# Editing a minibinder against a Thermomonosporaceae thioesterase domain-containing protein

The target is a thioesterase domain-containing protein from Thermomonosporaceae, or possibly one domain of it.

Target sequence: MSVEAEAAELWNTLSGAELIQAIADGRFPEISDVNTHIGQVLVTAEPGRVEISWTPDEKLCNPGGTVHGGYIAMILDNAVCLAGASTCERFMPMLTLNLNVDYLRSVLAGQTYTVTGTCVHPGRTRMVSNAVITDAAGRPAAQASASVLPNKAFAR

Starting binder sequence: MSPEMEKMLDATLKIMLQNPDMTVDEAAEEYLRRQGRSGSEEAKKLIQTLHALMFIYLPRILRRARQQ

The predicted pose of the binder on its target:
């Protein structure tokens, strides 16, 4: 059984949420080197909602010792896109049209955060999603709102 | 991945780069049409497999296509 044959079967049979869960479970390859680089760990996916575990490494910090806001924006962007994809009948990569980020508390290397993406409007050509980063105490560290759309190159 | 599938992925990407409005499936079908292989259940299955592999391997495929 080849990894490629199994991946093709999953790609063509699973819903968007199911494929994201397959990535989380190690049943489908992790596709993006940048997601591995920032330390994103997919945990769960269901239609309209994804959960990511994030323990940022010290390499992601700015000179002030907290995680760089660009990396915070990147994982929020991943969460809003995955939330949109999780609503689709079959997985489609998403393109971000806009991302608005609120930085609420410092994000610290070595601490474990939960990143939750929620699709609030699963529109046919434009989706609206939100994401939030929360610490272990449930306090928000950052949040985002976004519009995303399916990458039509991968339309079926 | 078989050499045949690799050639198909590379060729499909080149068609997409030349025709930016084509989807992966449309470009893969065009490749098979040029070879007189379109329209069969075998062709449909190849396109479905190629679609998944294009998503998984796109950066690697792009590097090869630019060098050729």
């Amino acid at each position: 059984m080849s990894v490629e044959a199994e991946a093709a079967e999953l790609w063509n049979t699973l819903s968007g949420a199911e494929l994201i869960q397959a990535i989380a479970d190690g049943r489908f390859p992790e596709i993006s080197d940048v997601n591995t680089h920032i330390g994103q760990v997919l945990v769960t996916a269901e239609p309209g909602r994804v959960e990511i575990s994030w323990t940022p490494d010290e390499k992601l910090c700015n000179p002030g010792g907290t995680v760089h806001g660009g990396y915070i924006a990147m994982i929020l962007d991943n969460a809003v896109c995955l939330a949109g994809a999780s609503t689709c009948e079959r997985f489609m990569p998403m393109l971000t049209l806009n991302l608005n980020v609120d930085y609420l508390r410092s994000v610290l290397a070595g601490q474990t955060y939960t990143v939750t993406g929620t699709c609030v409007h699963p529109g046919r050509t434009r989706m609206v999603s939100n994401a939030v980063i929360t610490d272990a105490a449930g306090r928000p560290a950052a949040q985002a709102s976004a519009s995303v759309l399916p990458n039509k190159a991968f339309a079926r | 991945m078989s050499p045949e599938m690799e050639k198909m992925l590379d060729a499909t990407l080149k068609i997409m780069l030349q025709n930016p409005d084509m989807t992966v499936d449309e470009a893969a079908e065009e490749y098979l049409r040029r070879q007189g292989r379109s329209g069969s259940e075998e062709a449909k299955k190849l396109i479905q497999t190629l679609h998944a592999l294009m998503f998984i391997y796109l950066p690697r495929i792009l590097r090869r296509a630019r060098q050729q």

All the structures and outcomes described here are computed predictions, and none has been measured in an experiment.

## Ile56Arg

What happens when Ile56, in the binder's third helix, becomes arginine? Predicted binding is weaker than for the starting design. Ile56 rests against Phe28 in a target loop, whereas the arginine variant cannot be placed on the target with confidence. A long, charged side chain is probably a poor partner for that aromatic ring. The edit is dropped.

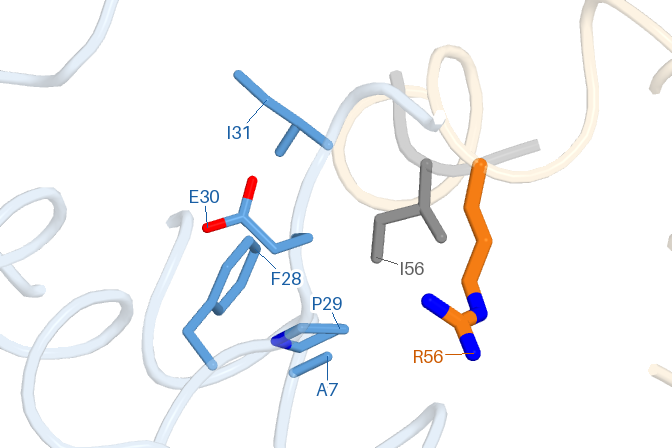
Ile56Arg near target Phe28, Pro29 and Ile31, with the old side chain in gray, the new one in orange and target residues in blue. Dashes in these pictures mark polar contacts in a single prediction; the text counts only contacts that most of the models share.

## Ala52Ile

How does isoleucine fare in place of Ala52, a turn earlier in the same helix? It is predicted to destabilize the complex, so alanine stays. The alanine's methyl group sits against Ala8 and Trp11 on a target helix. No reliable arrangement emerges for the isoleucine design, but a plausible reading is that the two helices approach too closely for a larger side chain.

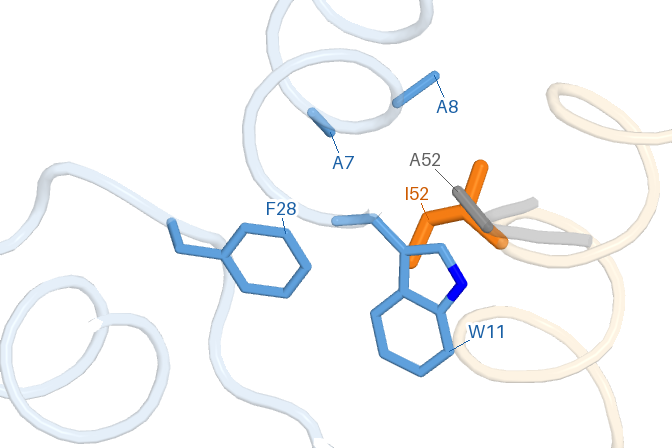
Ala52Ile beside target Ala7, Ala8, Trp11 and Phe28.

## His51Leu

What does leucine do at the binder's neighboring His51? It weakens predicted binding and is not kept. The histidine touches target Trp11, Phe154 and Arg156, and forms a hydrogen bond with the backbone of Phe154. Leucine's own contacts are uncertain, but its side chain cannot form hydrogen bonds, which suggests that polarity matters here.

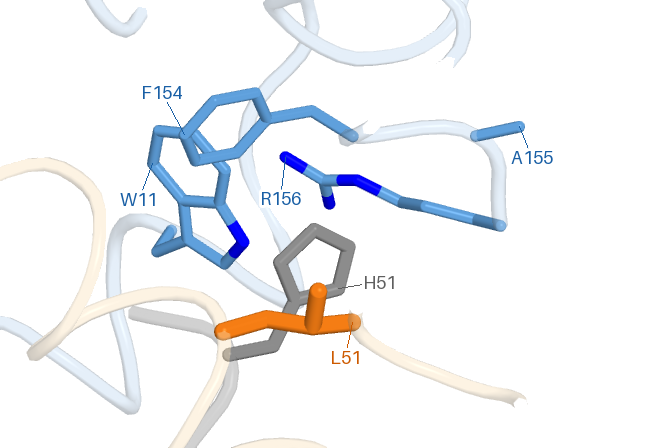
His51Leu with target Trp11, Phe154 and Arg156.

## Met1Arg

Does it matter if the binder begins with arginine instead of methionine? Predicted binding is essentially unchanged, and the starting sequence remains the best design so far. Met1 hydrogen bonds to target Glu4 through its backbone, while Arg1 simply lies against that glutamate, with no salt bridge despite their opposite charges. Binder Ile56 also picks up a contact with target Pro29, to no net benefit.

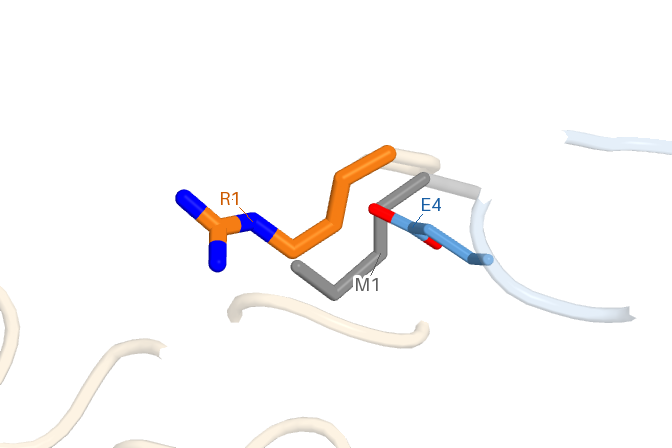
Met1Arg next to target Glu4.

## Leu53His

What is the effect of histidine at Leu53, in the binder's third helix? The edit is predicted to destabilize the complex and is set aside. Leu53 leans on target Glu4. Histidine could in principle hydrogen bond to a glutamate, but this design has no well-defined binding position. Leucine may be the better match for the nonpolar stem of Glu4.

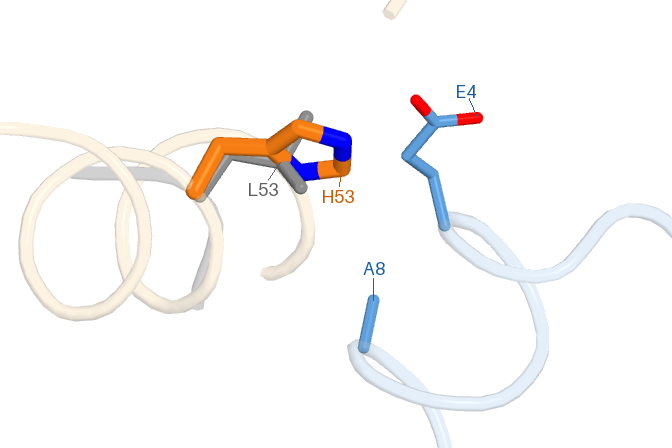
Leu53His alongside target Glu4 and Ala8.

## Ile56His

And if histidine replaces binder Ile56 instead? Predicted binding is weaker, so isoleucine is retained. It is unclear how this variant would sit on the target, and therefore whether anything replaces isoleucine's contact with target Phe28. A flat, polar ring is probably a poor substitute for a branched hydrocarbon there.

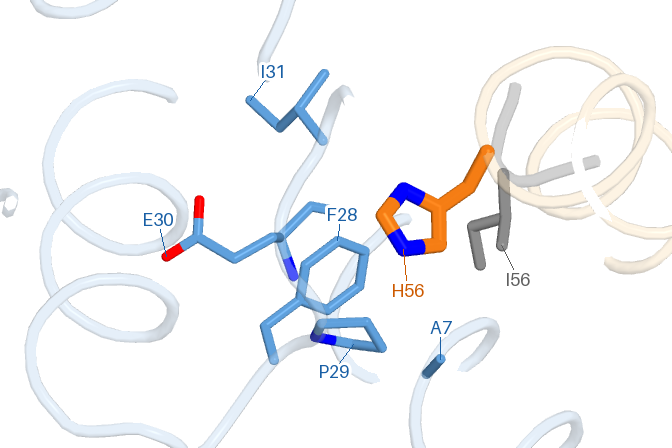
Ile56His near target Phe28, Pro29 and Ile31.

## Ile56Thr

How does threonine compare with the same isoleucine? It too is predicted to destabilize the complex, leaving the starting design in place. Threonine branches at the same carbon as isoleucine, but it is shorter and carries a hydroxyl. Its contacts cannot be assigned reliably, though it likely offers too little nonpolar surface to target Phe28.

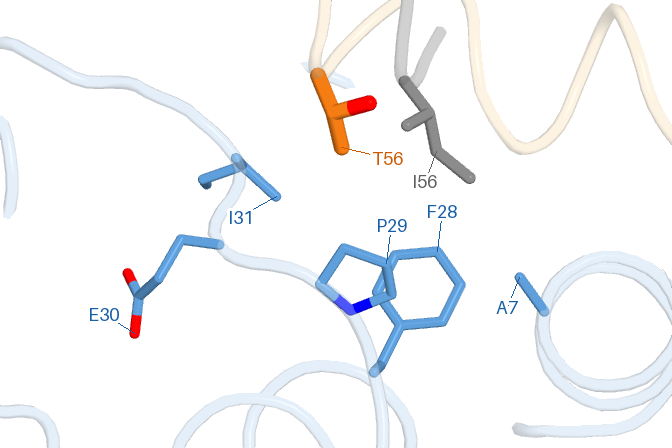
Ile56Thr with target Ala7 and the stretch from Phe28 to Ile31.

## Thr23Tyr

What follows from changing Thr23, in the loop before the binder's second helix, to tyrosine? Predicted binding is much weaker, and the edit is discarded. Thr23 touches target Ala153, and next door binder Val24 makes a backbone-to-backbone hydrogen bond with that same alanine. The tyrosine design yields no trustworthy bound structure. One possibility is that its large ring disrupts this close approach of the two chains.

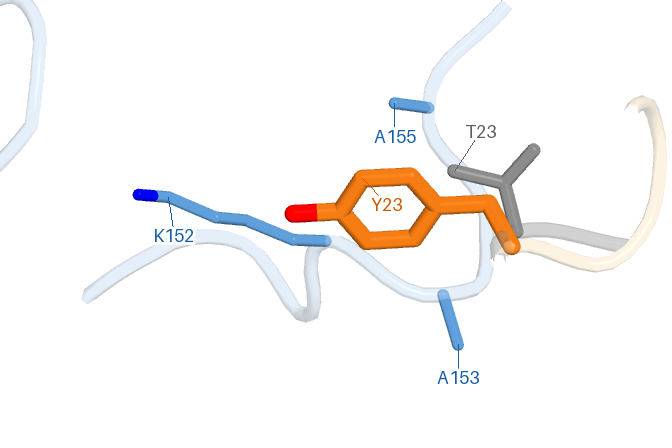
Thr23Tyr, overlaid on the earlier design's bound position, near target Lys152, Ala153 and Ala155.

## His51Asn

How does the binder respond when His51 becomes asparagine? The edit is predicted to stabilize the complex, making this the best design so far. Histidine's packing against target Trp11, Phe154 and Arg156 disappears, as does its hydrogen bond to the Phe154 backbone. Asn51 hydrogen bonds to Trp11 instead, and binder Met54 comes into contact with Phe154.

A smaller polar side chain may suit this spot because it can make a hydrogen bond while leaving its neighbors room to pack. Touching more of the target does not necessarily make a residue more useful.

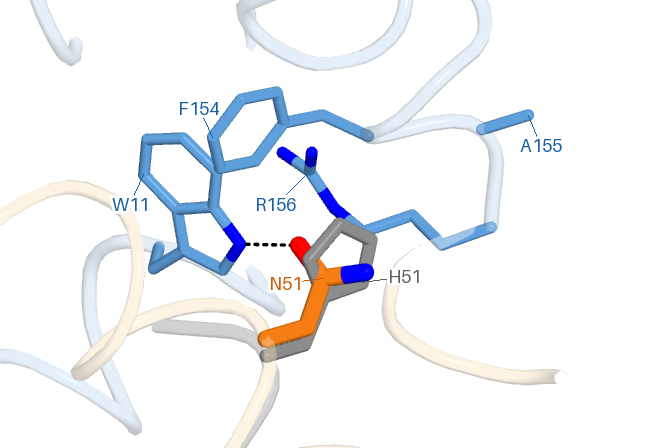
His51Asn among target Trp11, Phe154, Ala155 and Arg156.

## Ile61Ala

With Asn51 in place, what does trimming binder Ile61 to alanine do? Predicted binding is stronger, and the edit is carried forward with His51Asn. Neither side chain has a lasting contact with the target from this late part of the third helix, so the contacts do not explain the gain. Alanine's strong tendency to form helices might contribute.

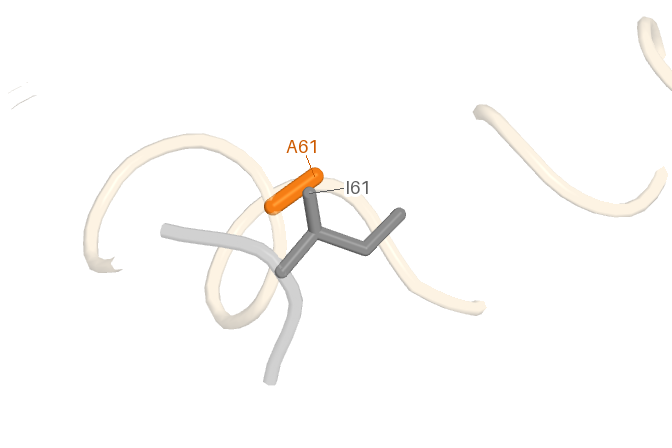
Ile61Ala, with no target residue close enough to be drawn.

## Asn51Trp

What if binder Asn51 becomes tryptophan? This is predicted to destabilize the complex severely, and asparagine stays. The edit removes the small amide that hydrogen bonds to target Trp11, and the resulting design has no dependable placement. Tryptophan can also donate a hydrogen bond, but its double ring is probably too bulky to serve the same role.

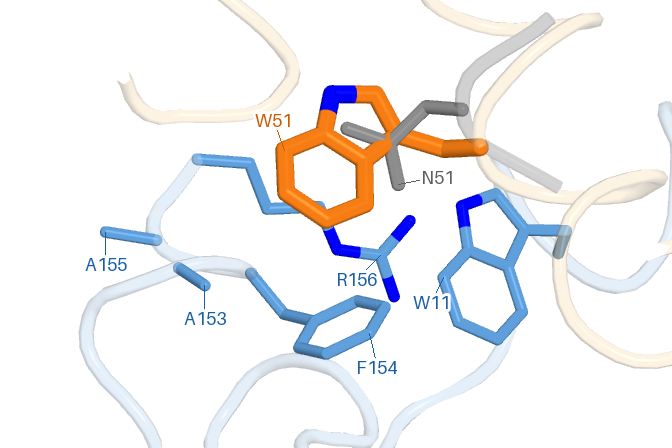
Asn51Trp with target Trp11 and the stretch from Ala153 to Arg156.

## Tyr57Lys

How does lysine perform in place of Tyr57, in the binder's third helix? Predicted binding is far weaker, so the tyrosine is kept. In the best design so far, Tyr57 hydrogen bonds to target Glu4. Lysine might seem a natural partner for that acid, yet it makes no persistent target contact. The rigid ring may position a polar group in a way that a flexible chain cannot.

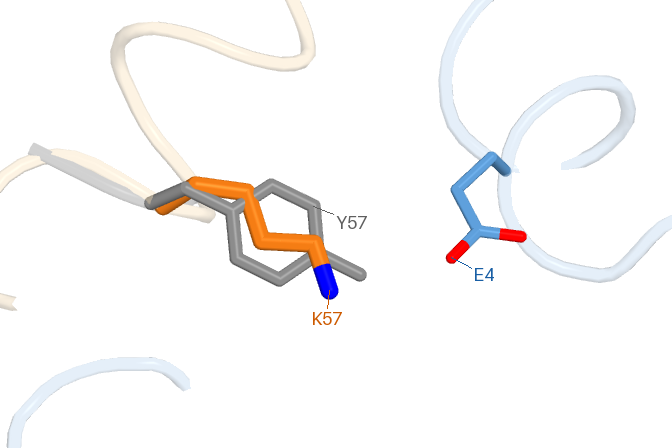
Tyr57Lys and target Glu4.

## Met5Leu

What comes of swapping Met5, in the binder's first helix, for leucine? Predicted binding strengthens, and Met5Leu joins His51Asn and Ile61Ala. Methionine has no consistent target contact here, and leucine only grazes target Glu4.

Other contacts appear elsewhere: binder Met1 packs against target Glu4, binder Gln48 against target Asn12, and binder Ile56 against target Pro29. The less flexible leucine may therefore act indirectly, helping the binder's helices settle against the target.

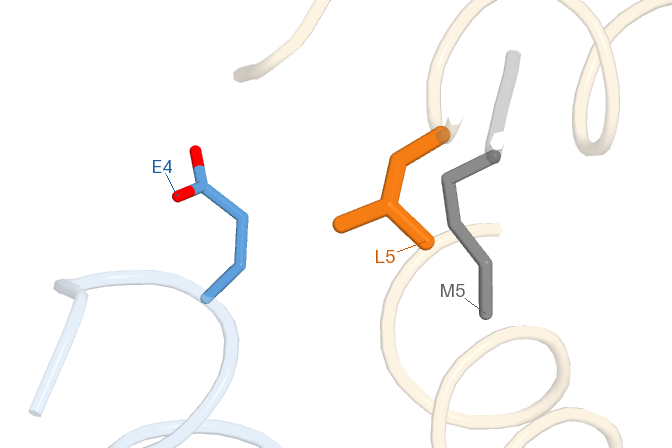
Met5Leu beside target Glu4.

## Leu62Met

What about the opposite swap, leucine to methionine, at binder position 62? Predicted binding stays about the same, and the edit is not adopted. Neither residue engages the target steadily from this part of the third helix. Little change is a reasonable result for an exchange of similarly sized nonpolar side chains away from the interface.

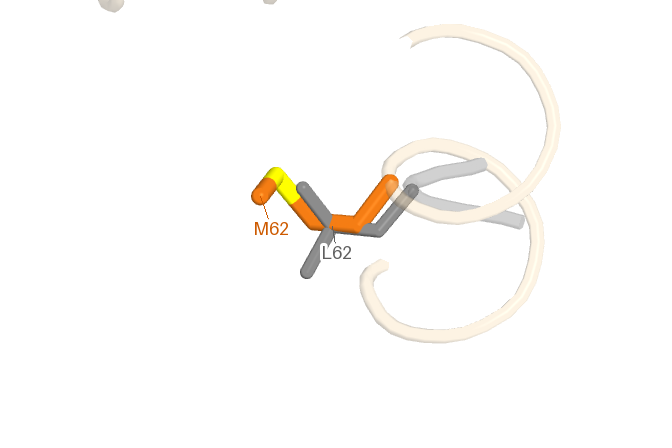
Leu62Met, with no target residue within drawing distance.

## Ala65Leu

Does anything change when Ala65, near the end of the binder's third helix, becomes leucine? The edit is predicted to stabilize the complex and becomes part of the best design so far. Position 65 makes no sustained target contact before or after, leaving the gain without a direct explanation. An effect on the binder's own packing is possible.

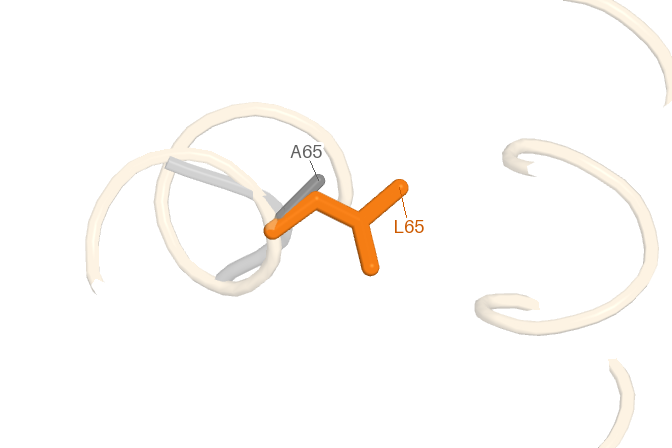
Ala65Leu, with no target residue near enough to show.

## Ala52Leu

How does the same substitution play out at binder Ala52? Here predicted binding is weaker, and alanine remains. Leucine keeps the contacts with target Ala8 and Trp11 and also reaches Ala7, while binder Gln48 gains a backbone hydrogen bond to target Asn12.

However, binder Met1 and Leu53 lose their packing against target Glu4, and binder Thr49 loses target Ala8. Together with the isoleucine result, this suggests that extra bulk at position 52 wedges the helices apart.

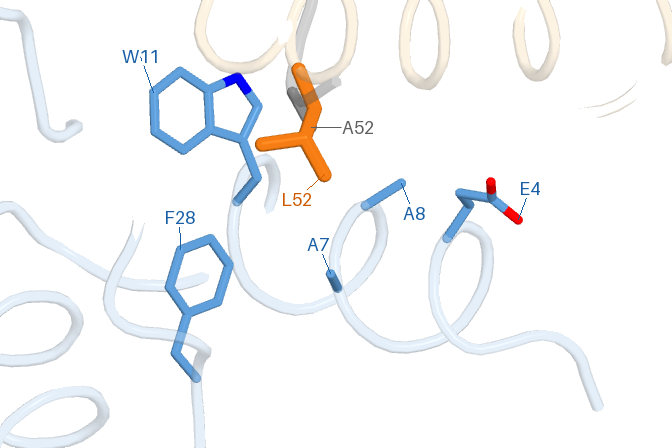
Ala52Leu facing target Glu4, Ala7, Ala8 and Trp11.

## Asn51Phe

What does phenylalanine bring in place of binder Asn51? It brings a large drop in predicted binding and is rejected. The ring lies against target Trp11, Phe154 and Arg156, much as histidine does in the starting design, but it makes no hydrogen bond. Binder Thr23, Thr49 and Met54 also lose touch with target Ala153, Ala8 and Phe154, respectively. Taken together, the variants at position 51 point to a need for both compactness and polarity.

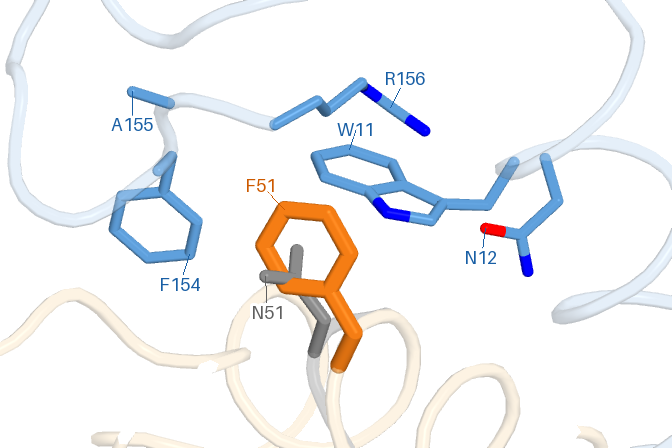
Asn51Phe near target Trp11, Asn12, Phe154 and Arg156.

## Ile56Phe

And how does phenylalanine fare at binder Ile56? It is predicted to destabilize the complex greatly, so isoleucine stays. By now Ile56 touches target Phe28, Pro29 and Ile31. Phenylalanine keeps those partners and adds target Ala7, and binder Gln48 gains a backbone hydrogen bond to target Asn12.

Meanwhile, binder Phe55 loses target Phe28 and binder Thr49 loses target Ala8. The larger ring seems to fit at its neighbors' expense, implying that shape matters here as well as nonpolar character.

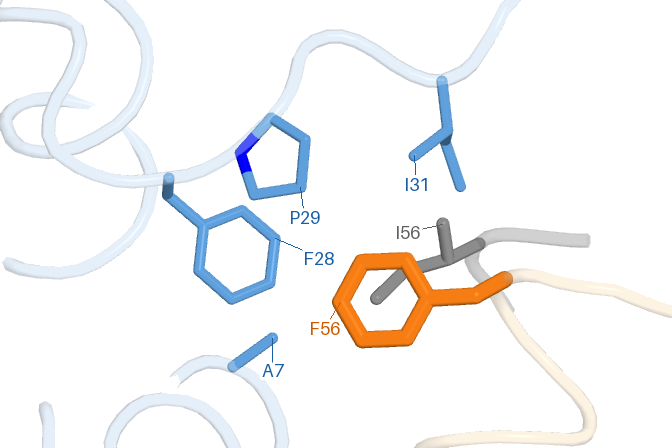
Ile56Phe with target Ala7, Phe28, Pro29 and Ile31.

## Met54Ile

What happens if Met54, in the binder's third helix, becomes isoleucine? Predicted binding is weaker, and methionine is retained. Both side chains touch target Phe154. Elsewhere, binder Gln48 gains a backbone hydrogen bond to target Asn12, while binder Ile56 loses contact with target Ile31. These shifts do not clearly explain the result, though flexible methionine may adapt to Phe154 more easily than isoleucine, which branches close to the backbone.

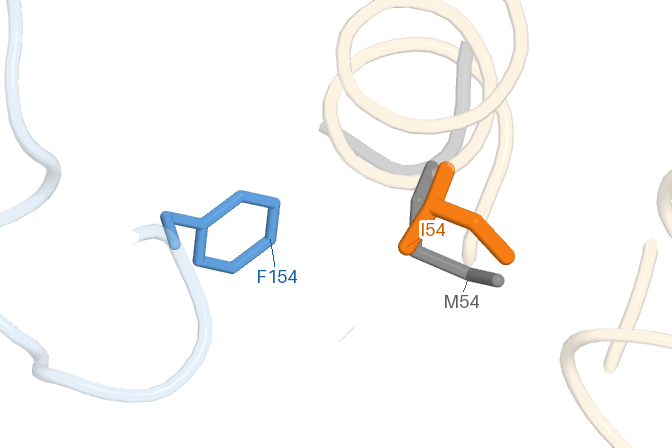
Met54Ile next to target Phe154.

## Met5Leu, His51Asn, Ile61Ala and Ala65Leu together

The best design overall carries these four edits, and its predicted binding is much stronger than that of the starting design.

Final binder sequence: MSPELEKMLDATLKIMLQNPDMTVDEAAEEYLRRQGRSGSEEAKKLIQTLNALMFIYLPRALRRLRQQ

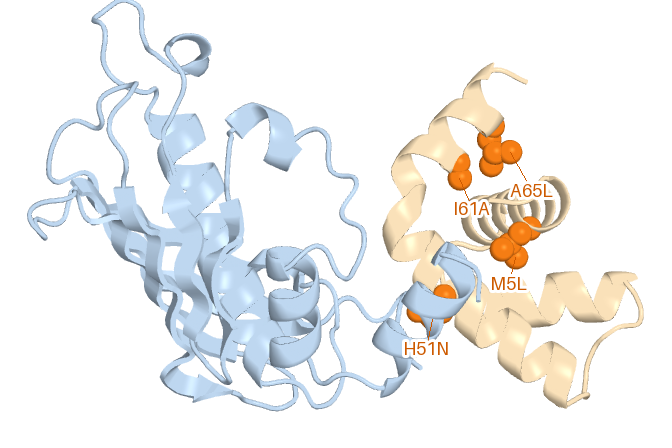
The whole final complex, with the target in pale blue, the binder in pale orange and the side chains changed by Met5Leu, His51Asn, Ile61Ala and Ala65Leu as orange spheres.

## What this target wants from a binder

In the final complex, which is modelled with confidence, the binder's third helix carries most of the interface. Binder Phe55 lies against a nonpolar patch formed by target Trp11, Phe28, Phe91, Pro93 and Phe154. Binder Val24 pairs its backbone with target Ala153, and binder Arg63 forms a salt bridge with target Asp33. None of these binder residues is edited, so their importance is inferred from the structure alone.

Around Phe55, the predictions favor a close fit over added bulk. Binder position 51 does best with a small, polar asparagine that hydrogen bonds to target Trp11. Position 52 favors alanine against target Ala8 and Trp11, and position 54 prefers methionine to isoleucine against target Phe154. At position 56, a medium-sized, nonpolar isoleucine suits target Phe28, Pro29 and Ile31 better than the charged, polar or aromatic replacements tried.

Toward the edges, the predictions favor keeping binder Thr23 by target Ala153 and binder Leu53 by target Glu4. They also favor binder Tyr57, which hydrogen bonds to target Glu4 in earlier designs and rests against target Ile31 in the final one. Binder Leu5, Ala61 and Leu65 each improve predicted binding with little or no direct contact, so positions outside the interface deserve attention too.

The changes to avoid most, judging by the predicted losses, are large aromatic rings at binder positions 23, 51 and 56, and lysine in place of Tyr57.